The target was MraZ, a transcriptional regulator from Mycoplasmatota, or possibly one domain of it. The site spanned a few strands, their neighboring loops and a helical stretch near the C-terminus.

Target sequence: MGNFGNFERTLDDNLRVAIPTKFKDHFGSRFFLFRTFNNVLEMWTDADFNAESQKLDLIDLRDIEAIKYKRAFYQRIEEVTVDKVGRIKLTNNIVEKTSIKKDVVFVGIGNKVEIWSKEAYDSFDDEMNDEAYAKAATAIFNRNDKKGSE

Starting design, a helical minibinder of 91 residues: SEDIAEAIERDPEAAFESLYAEVESVVNNFEENPTDETAEAMERVMELMLEFLRELRRQGIDSEATKESSKDLKFLFRGMLRYLEEYYASQ

Computed backbone of the complex, before any changes:
Amino acid sequence: MGNFGNFERTLDDNLRVAIPTKFKDHFGSRFFLFRTFNNVLEMWTDADFNAESQKLDLIDLRDIEAIKYKRAFYQRIEEVTVDKVGRIKLTNNIVEKTSIKKDVVFVGIGNKVEIWSKEAYDSFDDEMNDEAYAKAATAIFNRNDKKGSE
Amino acid sequence: SEDIAEAIERDPEAAFESLYAEVESVVNNFEENPTDETAEAMERVMELMLEFLRELRRQGIDSEATKESSKDLKFLFRGMLRYLEEYYASQ
């Protein structure tokens, strides 16, 4: 089942926020928050985390860029537990680094759910335009053109 | 297309609802059974989403409600693109 939709929520004074009901079944009572390099949070299932961790266990120790990514990944991942009323708690570090003040928006984009500060969410439309989306669509069409080639 | 233009001119909020239903359908089908066929269905709807956004701009539609719906559509497009990138990388 796809995780689509945008849901605004408010942190309480203890930095807790309710997870939208639509996303609860997919993520369960324990999952991970990954802070992306653009400082948006992603919700990762246990399976997502384990799959990525397994890939990182196989990297070549001589591949300096892969080692840097592995270190950055584990510095940016945090386990969270959903409480009895359906909330997770964000750490002060996460809130500071993502610039979350009070309001957040949960953004479902298929197999991932992102958590945006309200301010960043509101400014998103200003940064993306139809030309950027047309470029993305063109890249997809080029892959489709290749399916008939050897 | 003229069908999209007419739907938007008549009732842009109803046109968004119809498009969202199509998006949800093709995404659900792909998630249940990722194949070239279900991926291509998503791509066709992504083309419709782009045409829809262009037509809204052409008609000068700029209400608060349609701005929020357009933002939702752009996030959905972003998620569909991620699905296709992962699918084609695994082939």

All structures and binding effects here are model predictions, and experiments might disagree. Mutations always refer to the binder.

The first variant, Y88F, removed the hydroxyl from Tyr88 in binder helix 4, which rested against target Arg143. I'd call it neutral for predicted binding, and it was not kept. The new ring could not be placed reliably, but the hydroxyl seemed dispensable.

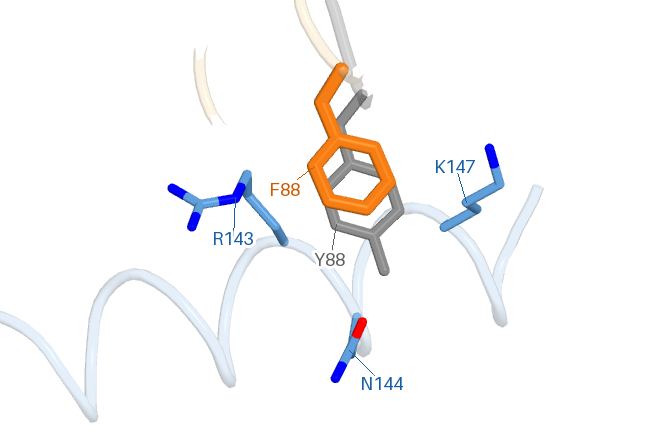
Y88F near target Arg143, Asn144 and Lys147, with the old side chain gray, the new one orange and target residues blue. In every panel, a dashed line is a polar contact in that particular model; the text goes by what most predictions agree on, which may be fewer bonds.

Next came E31M+K74D+L76W. Binder Glu31, in helix 2, grazed target Gly110. In binder helix 4, Lys74 paired with target Asp125 and leaned on target Tyr133, while Leu76 met target Phe4. Predicted binding strength shrank. No dependable pose emerged, though placing an aspartate opposite another plausibly caused repulsion.

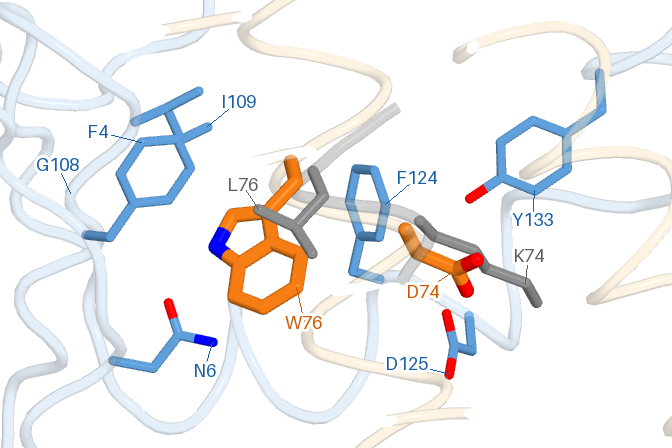
K74D and L76W with target Phe4, Asp125 and Tyr133.

E43K+F75K changed binder Glu43, which touched target Ile140 from helix 3, and binder Phe75, which nestled among target Val107, Trp116, Tyr121 and Phe124 from helix 4. Applied to the starting design, it disfavored modelled binding. The new geometry was uncertain, but I suspect the cost of burying a charge in that hydrophobic pocket.

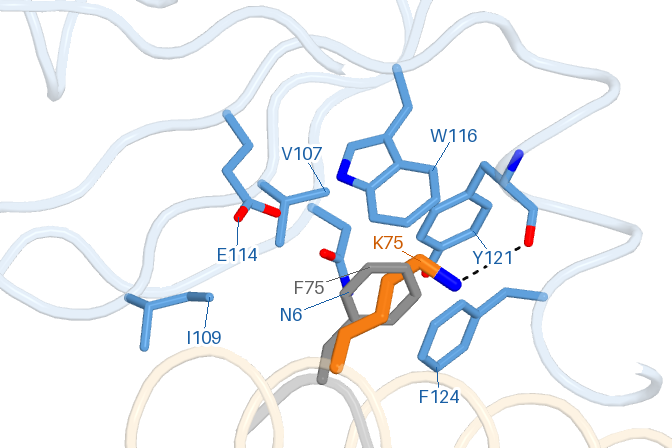
F75K among target Val107, Trp116, Tyr121 and Phe124.

M46I+E86L altered positions in helices 3 and 4 that had no consistent target contact. By the model's reckoning, it bound about as well as the starting design, which stayed in place. Neither new side chain could be located confidently, and probably neither mattered much.

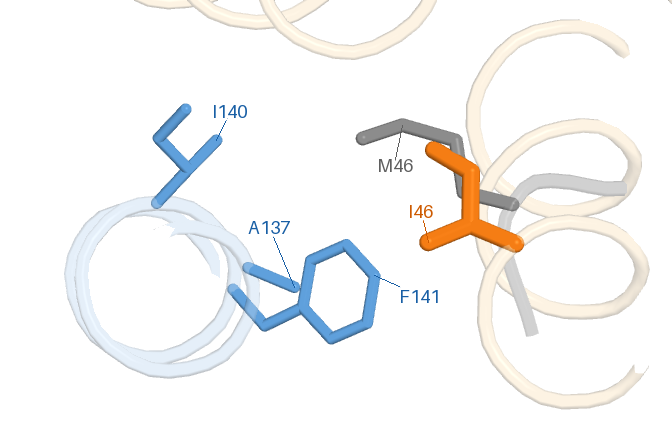
M46I near target Ala137, Ile140 and Phe141.

E31R+E43Y+R78E replaced the binder glutamates beside target Gly110 and Ile140, plus Arg78 in binder helix 4, the salt-bridge partner of target Glu114. It showed poorer predicted binding and no trustworthy pose. Turning that charge pair into two facing acids was a likely cause, though the other mutations could have contributed.

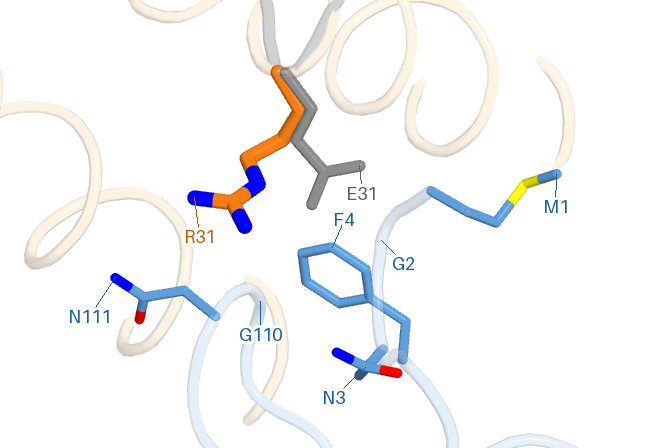
E31R laid onto the earlier design's pose, near target Phe4, Gly110 and Asn111.

E31D shortened the binder glutamate that skimmed target Gly110 by one methylene. I'd call it a predicted winner, and it became the best design so far. Binder Asp31 packed against target Asn111 and hydrogen-bonded to its backbone. Binder Asn28 and Tyr83 also gained hydrogen bonds to the backbones of target Gly2 and Ile109, respectively. With the charge unchanged, the shorter reach apparently let the binder settle better against these loops.

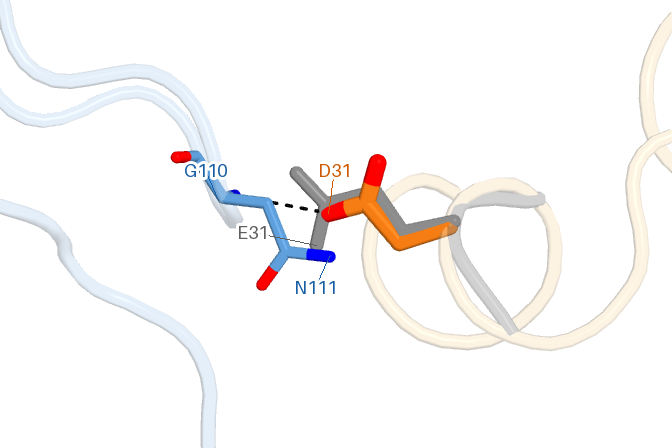
E31D beside target Gly110 and Asn111, with the old binder laid onto the new pose.

Y83W enlarged Tyr83 in binder helix 4, which hydrogen-bonded to the backbone at target Ile109, Asn111 and Lys112. For this variant, computed binding strength fell. The tryptophan lay against target Ile109, Gly110 and Asn111 without those bonds, and binder Asp31 lost its backbone bond too. New contacts elsewhere, including a salt bridge from binder Glu24 to target Lys22, did not compensate, suggesting that this loop needed polar partners more than extra surface.

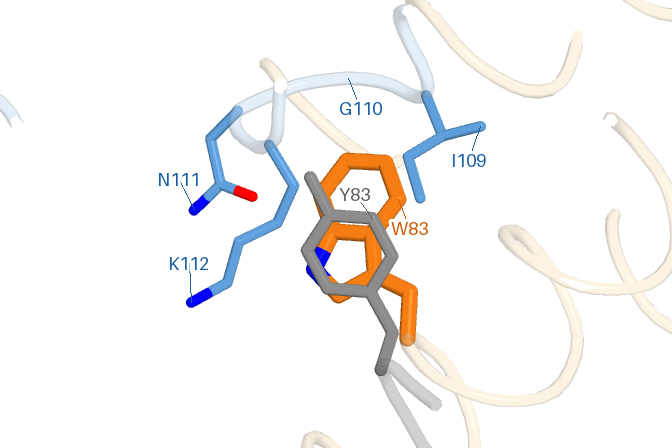
Y83W against target Ile109, Gly110, Asn111 and Lys112.

F77E+R82L+L84I lay entirely in helix 4. Binder Phe77 covered target Tyr133 and Ala137, binder Arg82 bridged target Glu42 and Glu114, and binder Leu84 had no stable partner. Applied to the best design so far, it strongly disfavored predicted binding. Without a reliable pose, my guess is that glutamate was a poor substitute for a ring on that nonpolar patch.

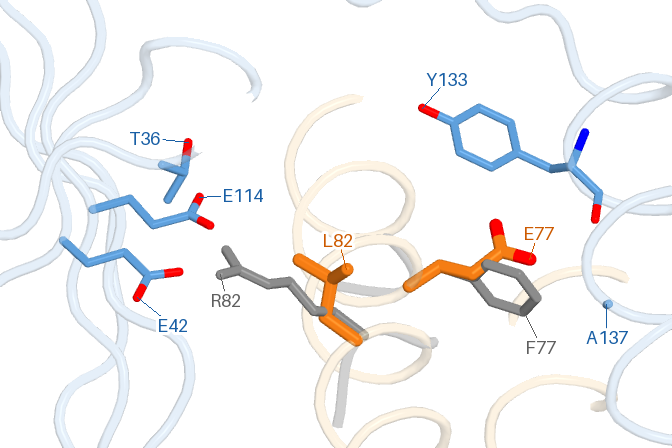
R82L and F77E laid onto the earlier design's pose, with target Glu42, Glu114, Tyr133 and Ala137.

K74E+R78K+G79D changed the same helix. Binder Lys74 paired with target Asp125 and Asp130, binder Arg78 paired with target Glu114 while lying across target Trp116 and Phe124, and binder Gly79 brushed target Ile109. The model rated it a far weaker binder than the E31D design. Its contacts were unresolved, but two added carboxylates probably clashed with this acidic surface.

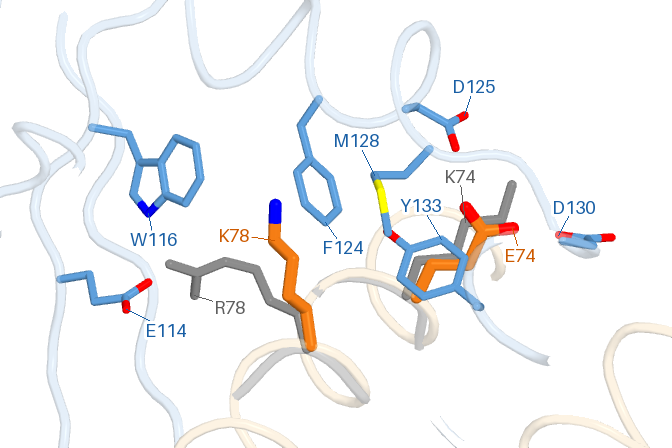
R78K and K74E laid onto the earlier design's pose, with target Glu114, Trp116, Asp125 and Asp130.

E43S trimmed binder Glu43, which by then rested on target Phe141. The variant showed essentially unchanged predicted binding and was not carried forward. Serine touched the same ring, so neither length nor negative charge seemed necessary there.

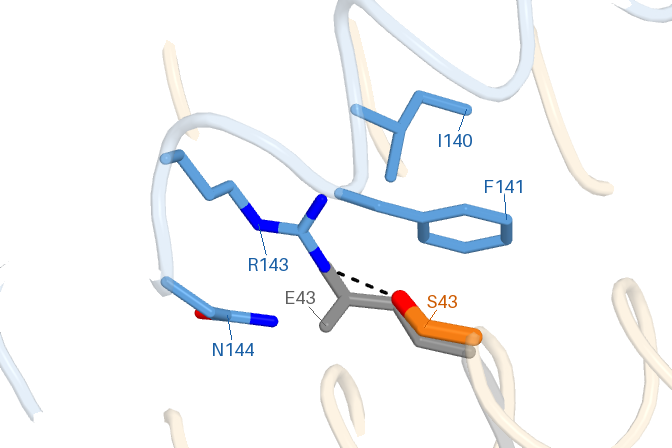
E43S near target Ile140 and Phe141.

V27I+F75M+R82G altered binder Val27, which met target Phe4 from helix 2, binder Phe75 in the hydrophobic pocket, and binder Arg82, the partner of target Glu42 and Glu114. I'd call it a winner for modelled binding, and all three mutations joined E31D. Binder Ile27 kept target Phe4 and also reached target Ile109, while binder Met75 retained the phenylalanine's pocket contacts. Binder Gly82 gave up the salt bridges, and binder Lys74 gained contact with target Phe124. Better nonpolar fit may have outweighed the lost charge pairs, but no mutation was tested alone.

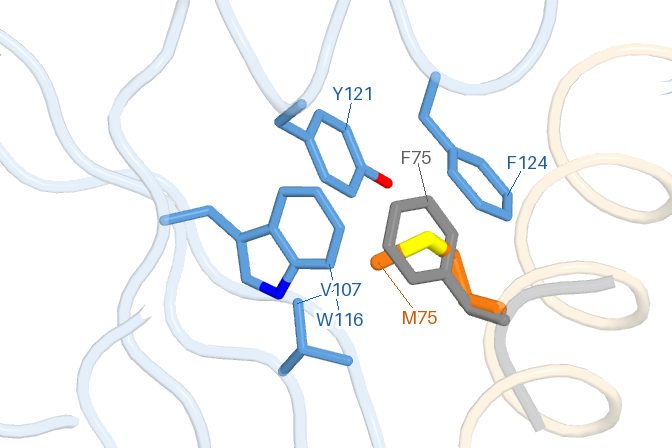
F75M among target Val107, Trp116, Tyr121 and Phe124.

L50F+L84F put rings at binder Leu50, which sat on target Tyr133 from helix 3, and binder Leu84, which only grazed target Ile140 and Phe141. Predicted binding strength dropped sharply. Binder Phe50 met target Asp130 and Ala134 instead, and binder Phe84 packed against both its neighbors. Across the interface, binder Ile27 lost target Ile109, and binder Asp31 traded target Asn111 for the backbone of target Met1. The added bulk may have levered the binder out of position.

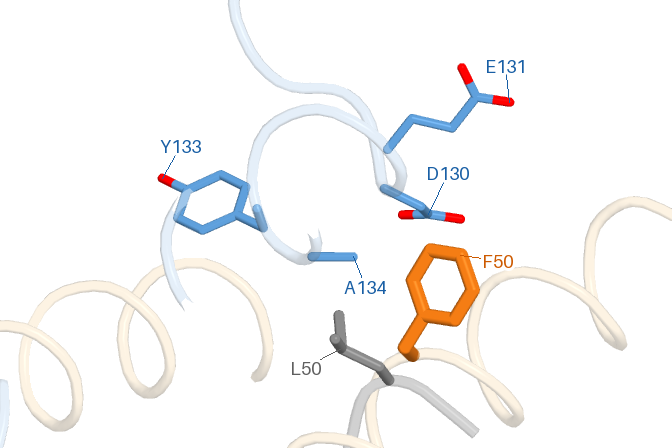
L50F near target Asp130, Tyr133 and Ala134.

E24Q+I27P+K74Q replaced binder Glu24 and Ile27, both against target Phe4, and binder Lys74, which engaged target Phe124, Asp125 and Tyr133. Applied to the best design so far, it heavily disfavored computed binding and left the pose uncertain. Proline likely disrupted helix 2, and glutamine could not have preserved the salt bridge.

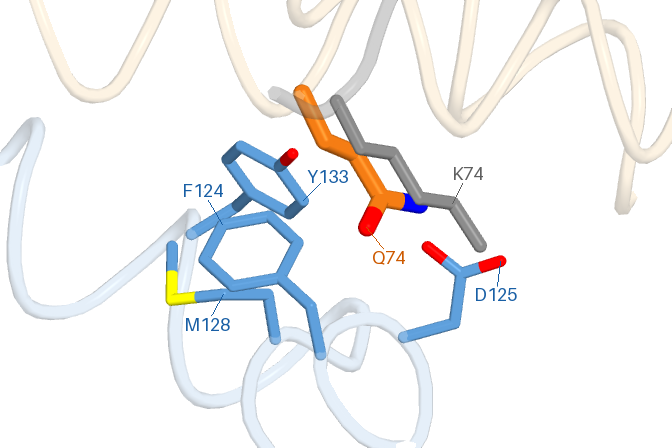
K74Q with target Phe124, Asp125 and Tyr133.

K71I+L76M returned to helix 4, where binder Lys71 hydrogen-bonded to the backbone of target Tyr121 and paired with target Asp122, and binder Leu76 touched target Phe4. By the model's reckoning, it bound far more weakly than the best design so far. No clear pose was available, but isoleucine's inability to make the lysine's polar contacts seemed the likelier problem.

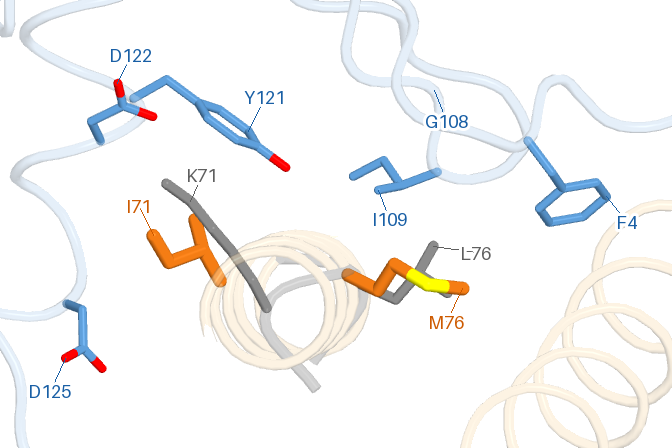
K71I and L76M with target Phe4, Tyr121 and Asp122.

A39V+Y83K changed Ala39 in binder helix 3, which lacked a steady target contact, and binder Tyr83, which bonded to the backbone around target Asn111. The variant showed better predicted binding, and both mutations were kept. Binder Lys83 retained the packing and backbone bond at target Ile109 and also hydrogen-bonded to target Asn111, while binder Val39 remained unengaged. A flexible donor perhaps suited this loop where the bulky tryptophan had not, although an indirect effect of the valine remained possible.

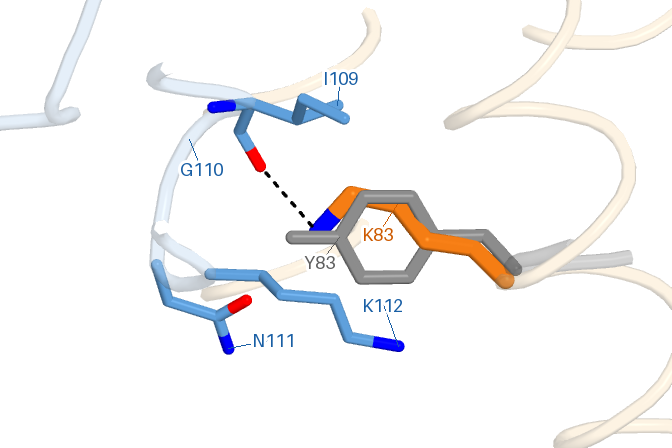
Y83K against target Ile109, Gly110, Asn111 and Lys112.

E47F+A65E replaced Glu47 in binder helix 3, which touched target Phe141, and Ala65 in binder helix 4, which had no regular partner. I'd call it neutral for predicted binding, and it was set aside. Neither new residue held a target contact, and binder Leu50 lost target Tyr133. The contacts did not explain why those losses cost so little.

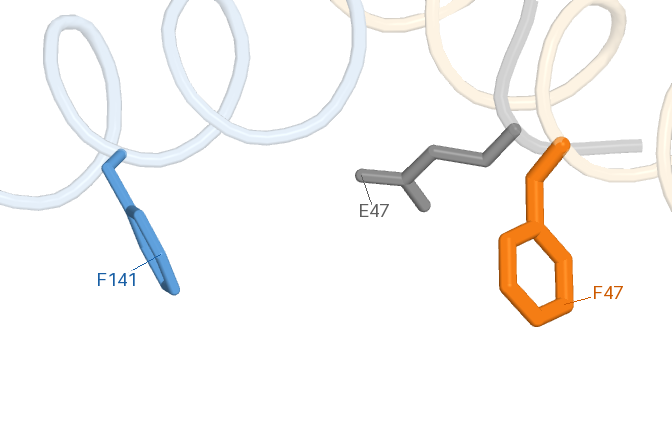
E47F near target Phe141.

The best design overall was V27I+E31D+A39V+F75M+R82G+Y83K, with a confidently modelled interface and far better predicted binding than the start.

Final sequence: SEDIAEAIERDPEAAFESLYAEVESVINNFDENPTDETVEAMERVMELMLEFLRELRRQGIDSEATKESSKDLKMLFRGMLGKLEEYYASQ

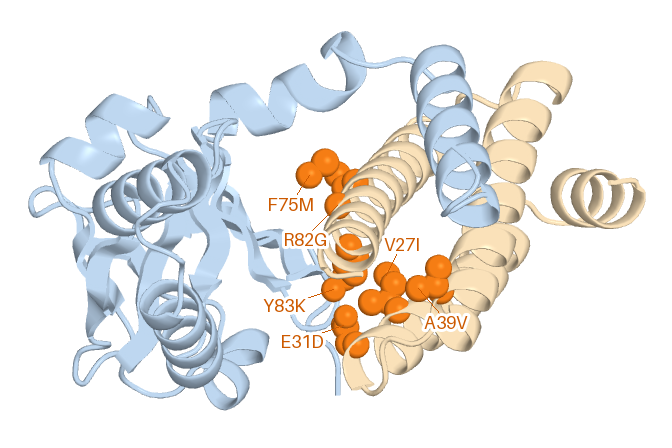
The final complex, with the target pale blue, the binder pale orange and side chains that differ from the start as orange spheres.

For this target, the predictions favored a nonpolar core carried mainly by binder helix 4. Binder Met75 filled the pocket around target Trp116, binder Ile27 and Leu76 covered target Phe4, and binder Leu50 and Phe77 covered target Tyr133. They also favored keeping binder Lys71, Lys74 and Arg78 near the target's acids, though that evidence came from combined mutations. At the loop around target Asn111, they preferred a short acceptor at binder position 31, the only gain isolated to one mutation, and a donor able to reach the backbone at position 83.

Binder positions 43 and 88 tolerated trimming, and the salt bridges at 82 were expendable in the right combination. The predictions argued against charges at binder positions 75 and 77, acids facing the target's acids, proline within helix 2, tryptophan at 83, and enlarging 50 and 84 together.